Engineer: The target is an LTXXQ motif family protein from Rhizobiaceae: MMRSLLSPAAQLSRTEDARRQTQKQLQIIERQITRRMTAILPQIARRQSGYRRGKAPDGRTLLERYRANLAGITAERQPEVDALSRRLARQEAAIAALRDRLSLSEAYPHTNREG

The starting nanobody, numbered sequentially along its chain, is: QVQLVESGGGLVQAGDSLRLSCAASGRTFSFYDMGWFRQALGKEREFVAVISSIGGPTYYTDSVKGRFTISRDNAKNTVYLQMNSLKPEDTAVYYCARRPAYVLTDFLTPESYDYWGQGTQVTVSS

In silico complex, binder last:
């Protein structure tokens, strides 16, 4: 199949597939961040419970440590997330344009189902 | 560009419950912390609650602890605020806000949030 001669319906289908792959890439990054934070939780909790005989750890301090780690881990992946987000935006704009073209084609009475 | 749309506000009696929802448009919702603020007539906007991007730890202002619960559904791009045992002093416009998870600025600071909803009114009569 010659790519430069694809119909709008075929172009739409291929672009929707590409969008799904971009979304999957973002989900993988989310899962990787979640896994790293889950691995860090016992370390953060152990430091908070280091004195077992007299004092409970400060809840504010535990939250601050958790958020600092999450911020650092997120920052490492943010360039990838930003690039994928921009790609996703371009794909969604292309999908909207192709859907408009197909909707206009369907507005004419002599145009039947094409595919 | 991100839009945040709050819903679920209304007029209720003291002791009642309400559940606020905030639907986020756009992409990458799971990479942002989400917060609720409120503003009573004639007062400054104040922090209510925050939840981290991956649904981990939450934090609440003292006046709502034990009564309000923040939660999120990353599959639906939505954050919630369950408000129980409502009091007249909870009367305010409630705003949903988001902040990047990588920002180290204190989450109590409104300036650390990059997008805000238009707000939903909650009125609690005595």
């Amino acid at each position: 199949m010659m790519r430069s001669l694809l119909s709008p319906a075929a172009q739409l289908s291929r672009t929707e597939d590409a969008r799904r792959q971009t979304q999957k890439q973002l989900q993988i990054i989310e899962r990787q961040i979640t896994r790293r934070m889950t691995a860090i939780l016992p370390q953060i909790a152990r430091r908070q419970s280091g004195y077992r005989r007299g004092k409970a750890p400060d809840g504010r301090t535990l939250l601050e440590r958790y958020r600092a780690n999450l911020a650092g881990i997120t920052a490492e992946r943010q360039p990838e997330v930003d690039a994928l987000s921009r790609r996703l935006a371009r794909q969604e704009a292309a999908i909207a344009a192709l859907r408009d073209r197909l909707s206009l084609s369907e507005a004419y009475p002599h145009t039947n189902r094409e595919g | 560009q991100v839009q945040l749309v709050e819903s679920g506000g209304g007029l209720v009696q003291a002791g009642d419950s309400l559940r606020l929802s905030c639907a986020a448009s756009g992409r990458t919702f799971s990479f942002y912390d989400m917060g609720w603020f409120r503003q009573a007539l004639g007062k400054e906007r104040e922090f209510v609650a925050v939840i981290s991007s991956i649904g981990g730890p939450t934090y609440y202002t003292d006046s709502v602890k034990g009564r309000f619960t923040i939660s999120r559904d990353n599959a639906k791009n939505t954050v919630y605020l369950q408000m129980n045992s409502l009091k007249p002093e909870d009367t305010a416009v409630y705003y949903c806000a988001r902040r990047p998870a990588y920002v180290l600025t204190d989450f109590l600071t409104p300036e650390s949030y990059d997008y805000w909803g238009q707000g939903t009114q909650v009125t609690v009569s005595s």

Analyst: All structures and outcomes here come from computed predictions, not measurements.

Engineer: Claim: a binder with S30D, P57I and R99Q binds about as well as the starting sequence. True or false?

Analyst: False; it is predicted to bind far better. In CDR2, I57 adds target L62 to the L63 and Y66 that proline touched. In CDR3, Q99 hydrogen-bonds to target R67, plausibly relieving repulsion between arginines. In CDR1, D30 loses serine's hydrogen bond to target E30. The pose also shifts, so no single mutation gets the credit. This mutant becomes the parent sequence.

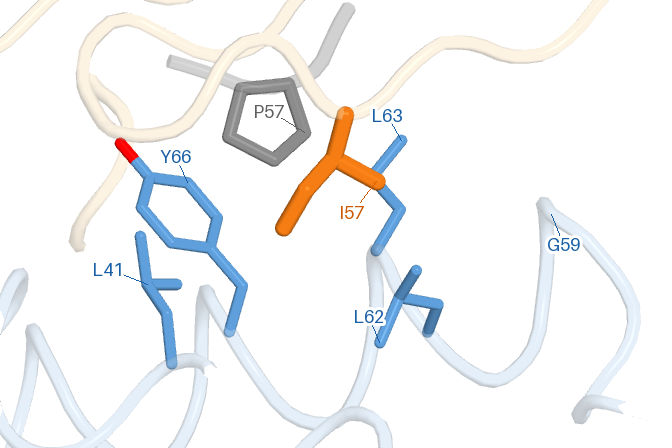
P57I near target L62, L63 and Y66, with the old side chain gray, the new one orange and target residues blue. Only one of the repeated predictions is pictured each time, with dashes for its possible hydrogen bonds; the text follows the consensus of the predictions, so the two can differ.

Engineer: Do D33W, I54Y and A101D together do anything to binding?

Analyst: Yes, they greatly weaken predicted binding, leaving no reliable pose. In the parent sequence, D33 forms a salt bridge with target R67, while I54 and A101 both touch target Y66. Losing that bridge, adding bulk or putting charge against a ring could each hurt. All three are dropped.

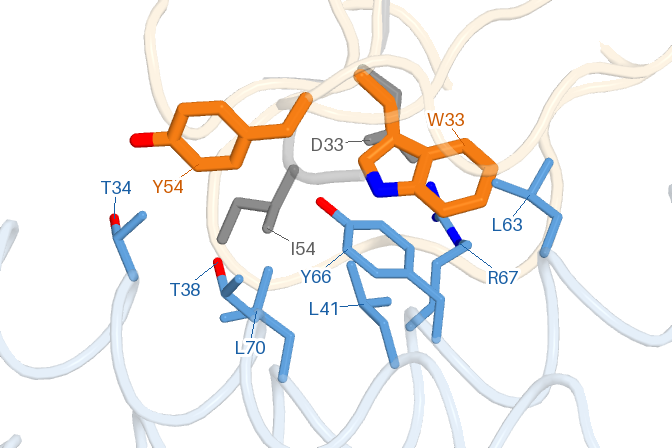
I54Y and D33W laid onto the earlier pose, near target T34, Y66 and R67.

Engineer: Does V103P make the binder stickier?

Analyst: Yes, it is predicted to be stickier. Valine's backbone hydrogen bond to target R67 goes, and proline makes no lasting contact. Elsewhere, binder T28 and Y32 gain hydrogen bonds to target E30, and D33 to target Y66, while CDR2 loses backbone bonds to that tyrosine. Proline may help indirectly by shaping CDR3. It joins the parent sequence.

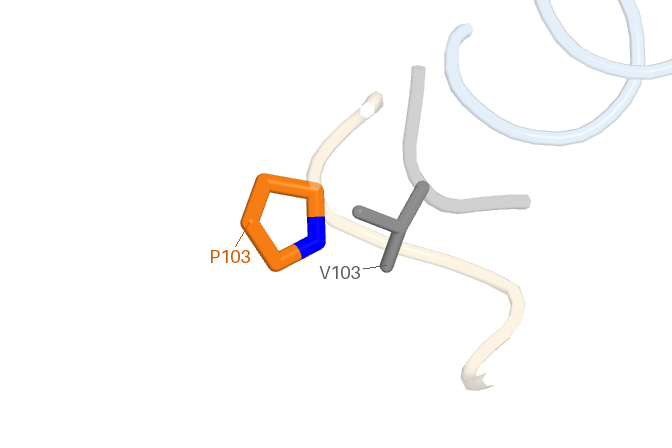
V103P, with the old binder laid onto the new pose and no target residue close enough to draw.

Engineer: True or false: adding G55S, L104V and D106Y leaves binding about equal?

Analyst: False; predicted binding is far worse, with no dependable pose. Binder L104 lay against target R67, A68 and A71, which a shorter valine might struggle to reach. G55 only grazed target L41, and D106 target R60, though replacing glycine could strain CDR2. The causes can't be separated, and the parent sequence stays.

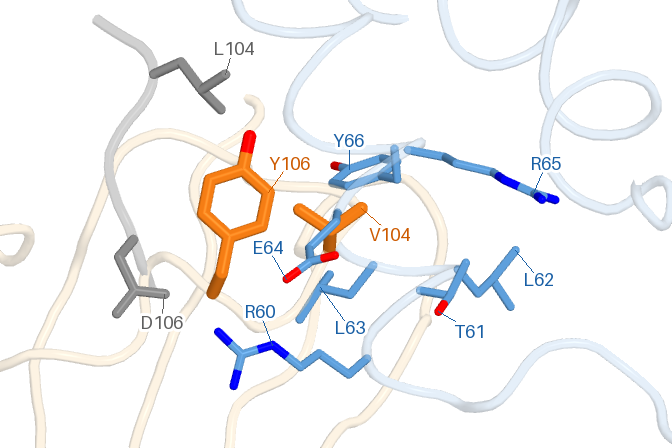
L104V and D106Y laid onto the earlier pose, near target R60, L63 and E64.

Engineer: Does the pair S52I and P100Y affect binding at all?

Analyst: Yes, it sharply weakens predicted binding, and the placement becomes uncertain. Binder S52 rested against target Y66, where isoleucine may be too large. P100 hydrogen-bonded through its backbone to target R67, and its ring may hold the loop in position. Neither mutation is kept.

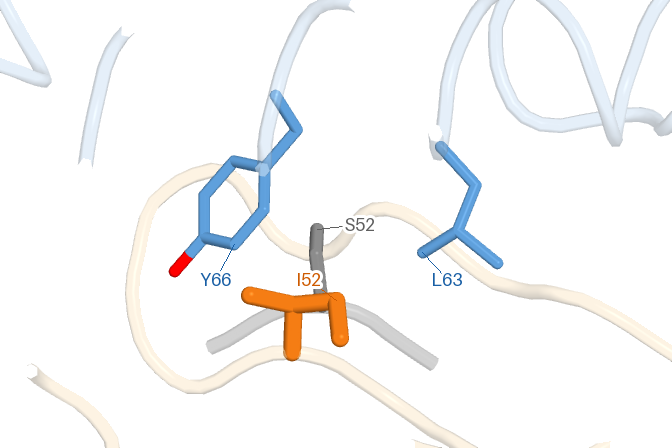
S52I beside target L63 and Y66.

Engineer: Is the binder stickier with S52A and Q99L?

Analyst: Yes, in the prediction. A52 still touches target Y66 and L99 still touches target R67. Binder F107 gains contact with target E64, although some CDR1 bonds to target E30 go. Nonpolar groups may better suit the tyrosine ring and arginine's hydrocarbon stem, but their separate effects are unknown. Both enter the parent sequence.

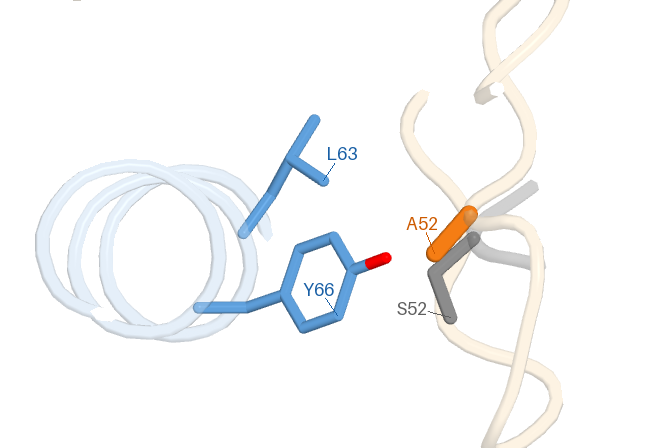
S52A beside target L63 and Y66.

Engineer: Claim: the mutant with D33Q and A52M matches the parent sequence. True?

Analyst: False; it is predicted to bind far worse and finds no convincing pose. Binder D33 had a hydrogen bond to target Y66 as well as its salt bridge to R67. Glutamine removes the charge, and methionine may crowd the spot where A52 met that tyrosine. Both are discarded.

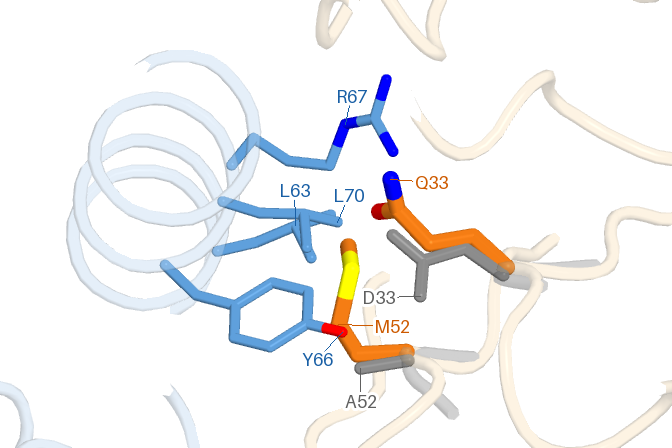
D33Q and A52M laid onto the earlier pose, near target Y66 and R67.

Engineer: Do D33S, L99Y and A101V change binding?

Analyst: Yes, predicted binding falls steeply, with no trustworthy pose. Serine cannot replace D33's salt bridge to target R67. The other mutations add bulk where L99 met that arginine and A101 met target L70 and T74. The lost charge is a suspect, though it isn't isolated here. The parent sequence stands.

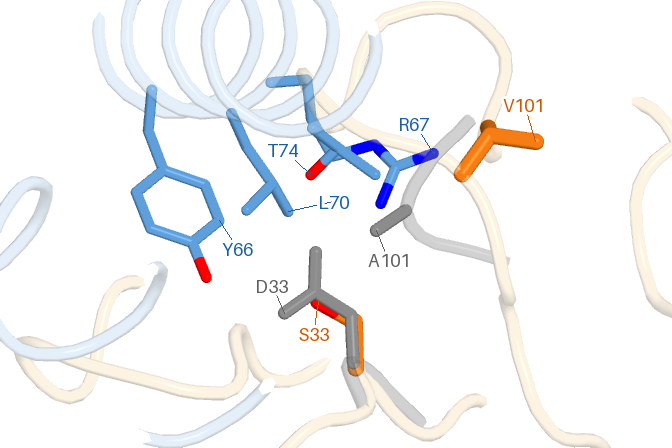
D33S and A101V laid onto the earlier pose, near target Y66, R67, L70 and T74.

Engineer: Does Y32H make it stickier?

Analyst: No, it is predicted to be about equally sticky. This CDR1 tyrosine only brushed target E30, and histidine has no persistent contact, so there seems little to lose. The parent sequence keeps Y32.

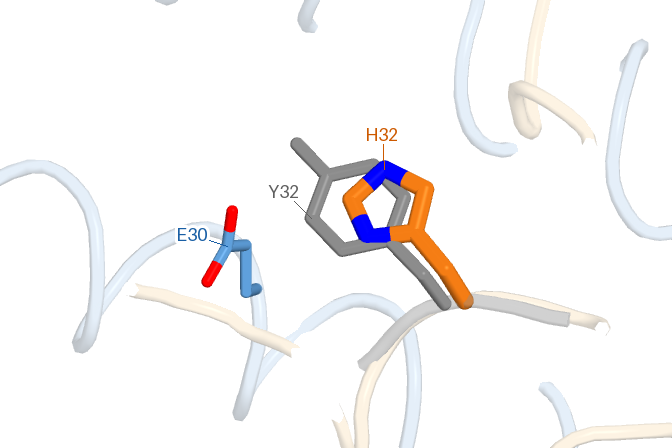
Y32H near target E30.

Engineer: True or false: S53D, L99Y and Y102T together leave binding about the same?

Analyst: False; the mutant is predicted to bind worse. Binder Y102 spanned target A71, T74, A75 and Q78, whereas threonine merely skims R67 and A71. D53 still bonds to target Y66, through its backbone, and Y99 still meets target R67, but binder D33 loses its contact with Y66. Those losses may outweigh new CDR1 contacts. None of the mutations is retained.

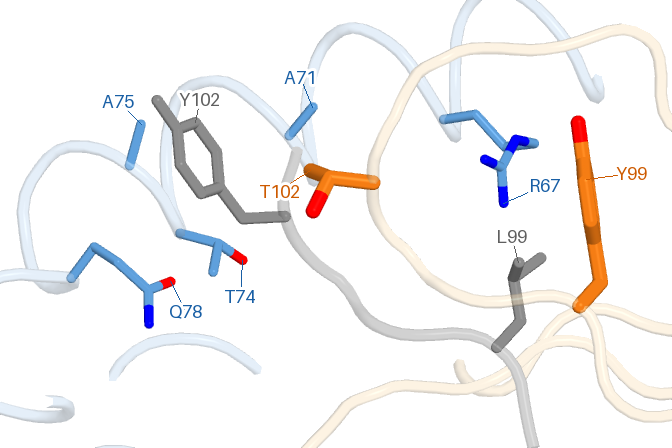
Y102T and L99Y near target R67, A71, T74, A75 and Q78.

Engineer: Do Y59L and Y102Q do anything to binding?

Analyst: Not really, the pair is predicted to be neutral. Binder L59 keeps target R60 and trades G59 for L63. Q102 still reaches target A71 and T74 and hydrogen-bonds to Q78, which suggests that a long polar side chain can stand in for the ring. The parent sequence is unchanged.

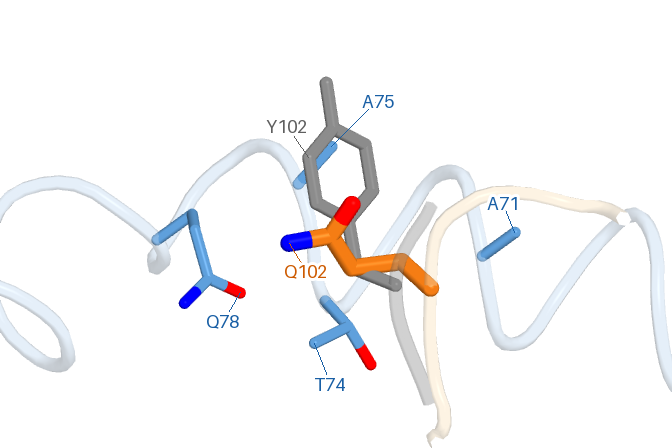
Y102Q near target A71, T74, A75 and Q78.

Engineer: Do S53A and I54L give a stickier binder?

Analyst: No, predicted stickiness is about the same. A53 gives up serine's hydrogen bond to target Y66. L54 keeps target M37 and Y66, exchanging T38 and L41 for T34. That bond seems dispensable here, and the largely nonpolar patch appears to accept either isomer. Neither mutation carries forward.

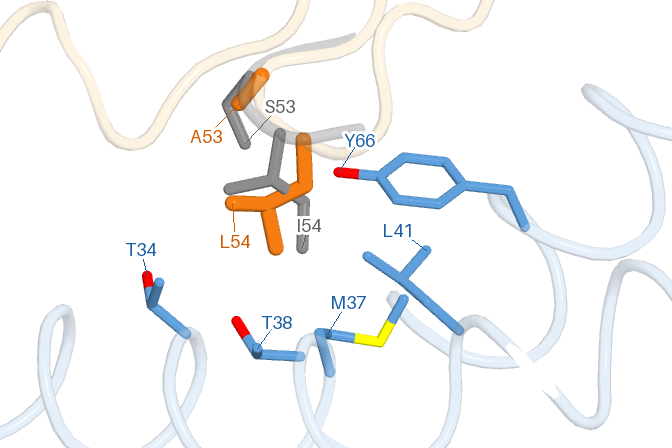
I54L and S53A near target T34, M37, T38, L41 and Y66.

Engineer: Claim: the mutant with D106E and L108I binds about as well as the parent sequence. True or false?

Analyst: True, according to the prediction. Binder D106 had no stable contact, and the longer glutamate only just reaches target R60. Position 108 grazes that arginine with either side chain. These conservative changes sit at the rim, which probably explains the indifference. The parent sequence stays.

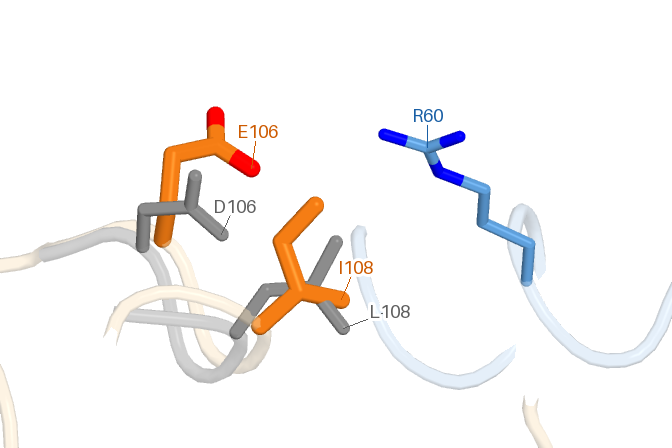
D106E and L108I near target R60.

Engineer: Does D33Q alone affect binding?

Analyst: Yes, it drastically weakens predicted binding, and no credible pose remains. Aspartate engaged both target Y66 and R67; glutamine can hydrogen-bond, but is longer and uncharged. This mutation could by itself account for the earlier result with A52M, so methionine's effect remains unknown. D33 stays.

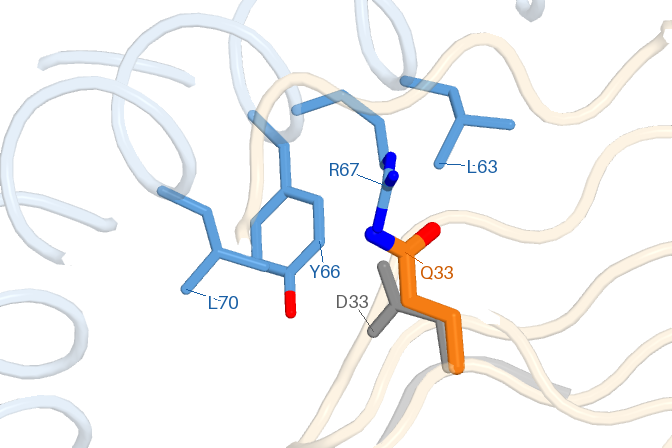
D33Q laid onto the earlier pose, near target L63, Y66, R67 and L70.

Engineer: Is the binder stickier with I57V, Y102D and L104I?

Analyst: No, it is predicted to be far less sticky. V57 keeps target L62 and L63 but loses Y66. D102 hardly reaches target A71 and T74, and I104 keeps target A71 while losing R67 and A68. Contact thins in both loops, which may explain the drop without singling out a mutation. All three are dropped.

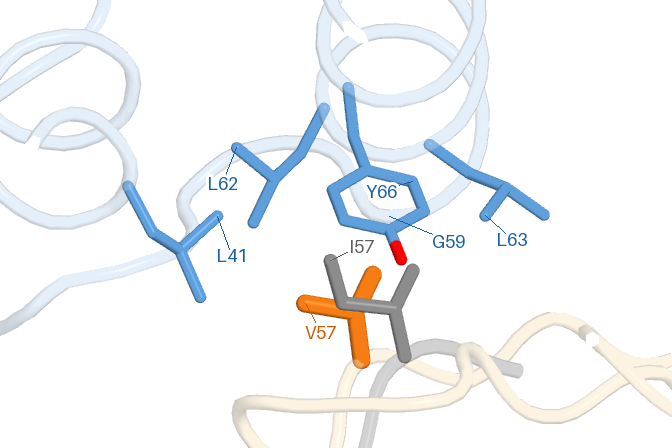
I57V near target L62, L63 and Y66.

Engineer: Which design comes out best overall?

Analyst: The one carrying S30D, S52A, P57I, R99L and V103P. It has a confidently modelled interface and is predicted to bind far better than the start: QVQLVESGGGLVQAGDSLRLSCAASGRTFDFYDMGWFRQALGKEREFVAVIASIGGITYYTDSVKGRFTISRDNAKNTVYLQMNSLKPEDTAVYYCARLPAYPLTDFLTPESYDYWGQGTQVTVSS

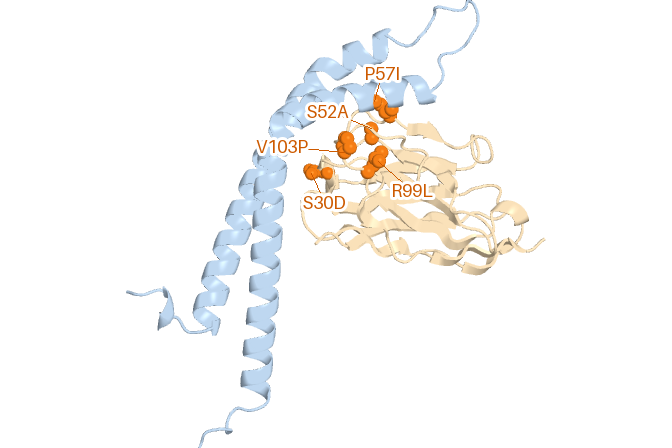
The final complex, with the target pale blue, the binder pale orange and side chains that differ from the start as orange spheres.

Engineer: What does this target want from a binder?

Analyst: The predictions favor a binder built around target Y66 and R67, on a helical face. The clearest preference is the short, negative binder D33, which engages both; every mutant replacing it loses its pose. Around it they favor small A52, aliphatic side chains at 54 and 57, an uncharged residue such as leucine at 99, and proline at 103.

In CDR3, the favored design also keeps P100, small A101, L104 and a side chain at 102 long enough to reach target Q78, either tyrosine or glutamine. Binder F31 and F107 add aromatic contacts but are never varied. Positions 32, 53, 59, 106 and 108 appear to tolerate modest changes.

The predictions argue most firmly against replacing D33. On weaker evidence from combined mutations, they also disfavor arginine at 99, bulk at 52 or 101, short side chains at 102, and valine or isoleucine at 104.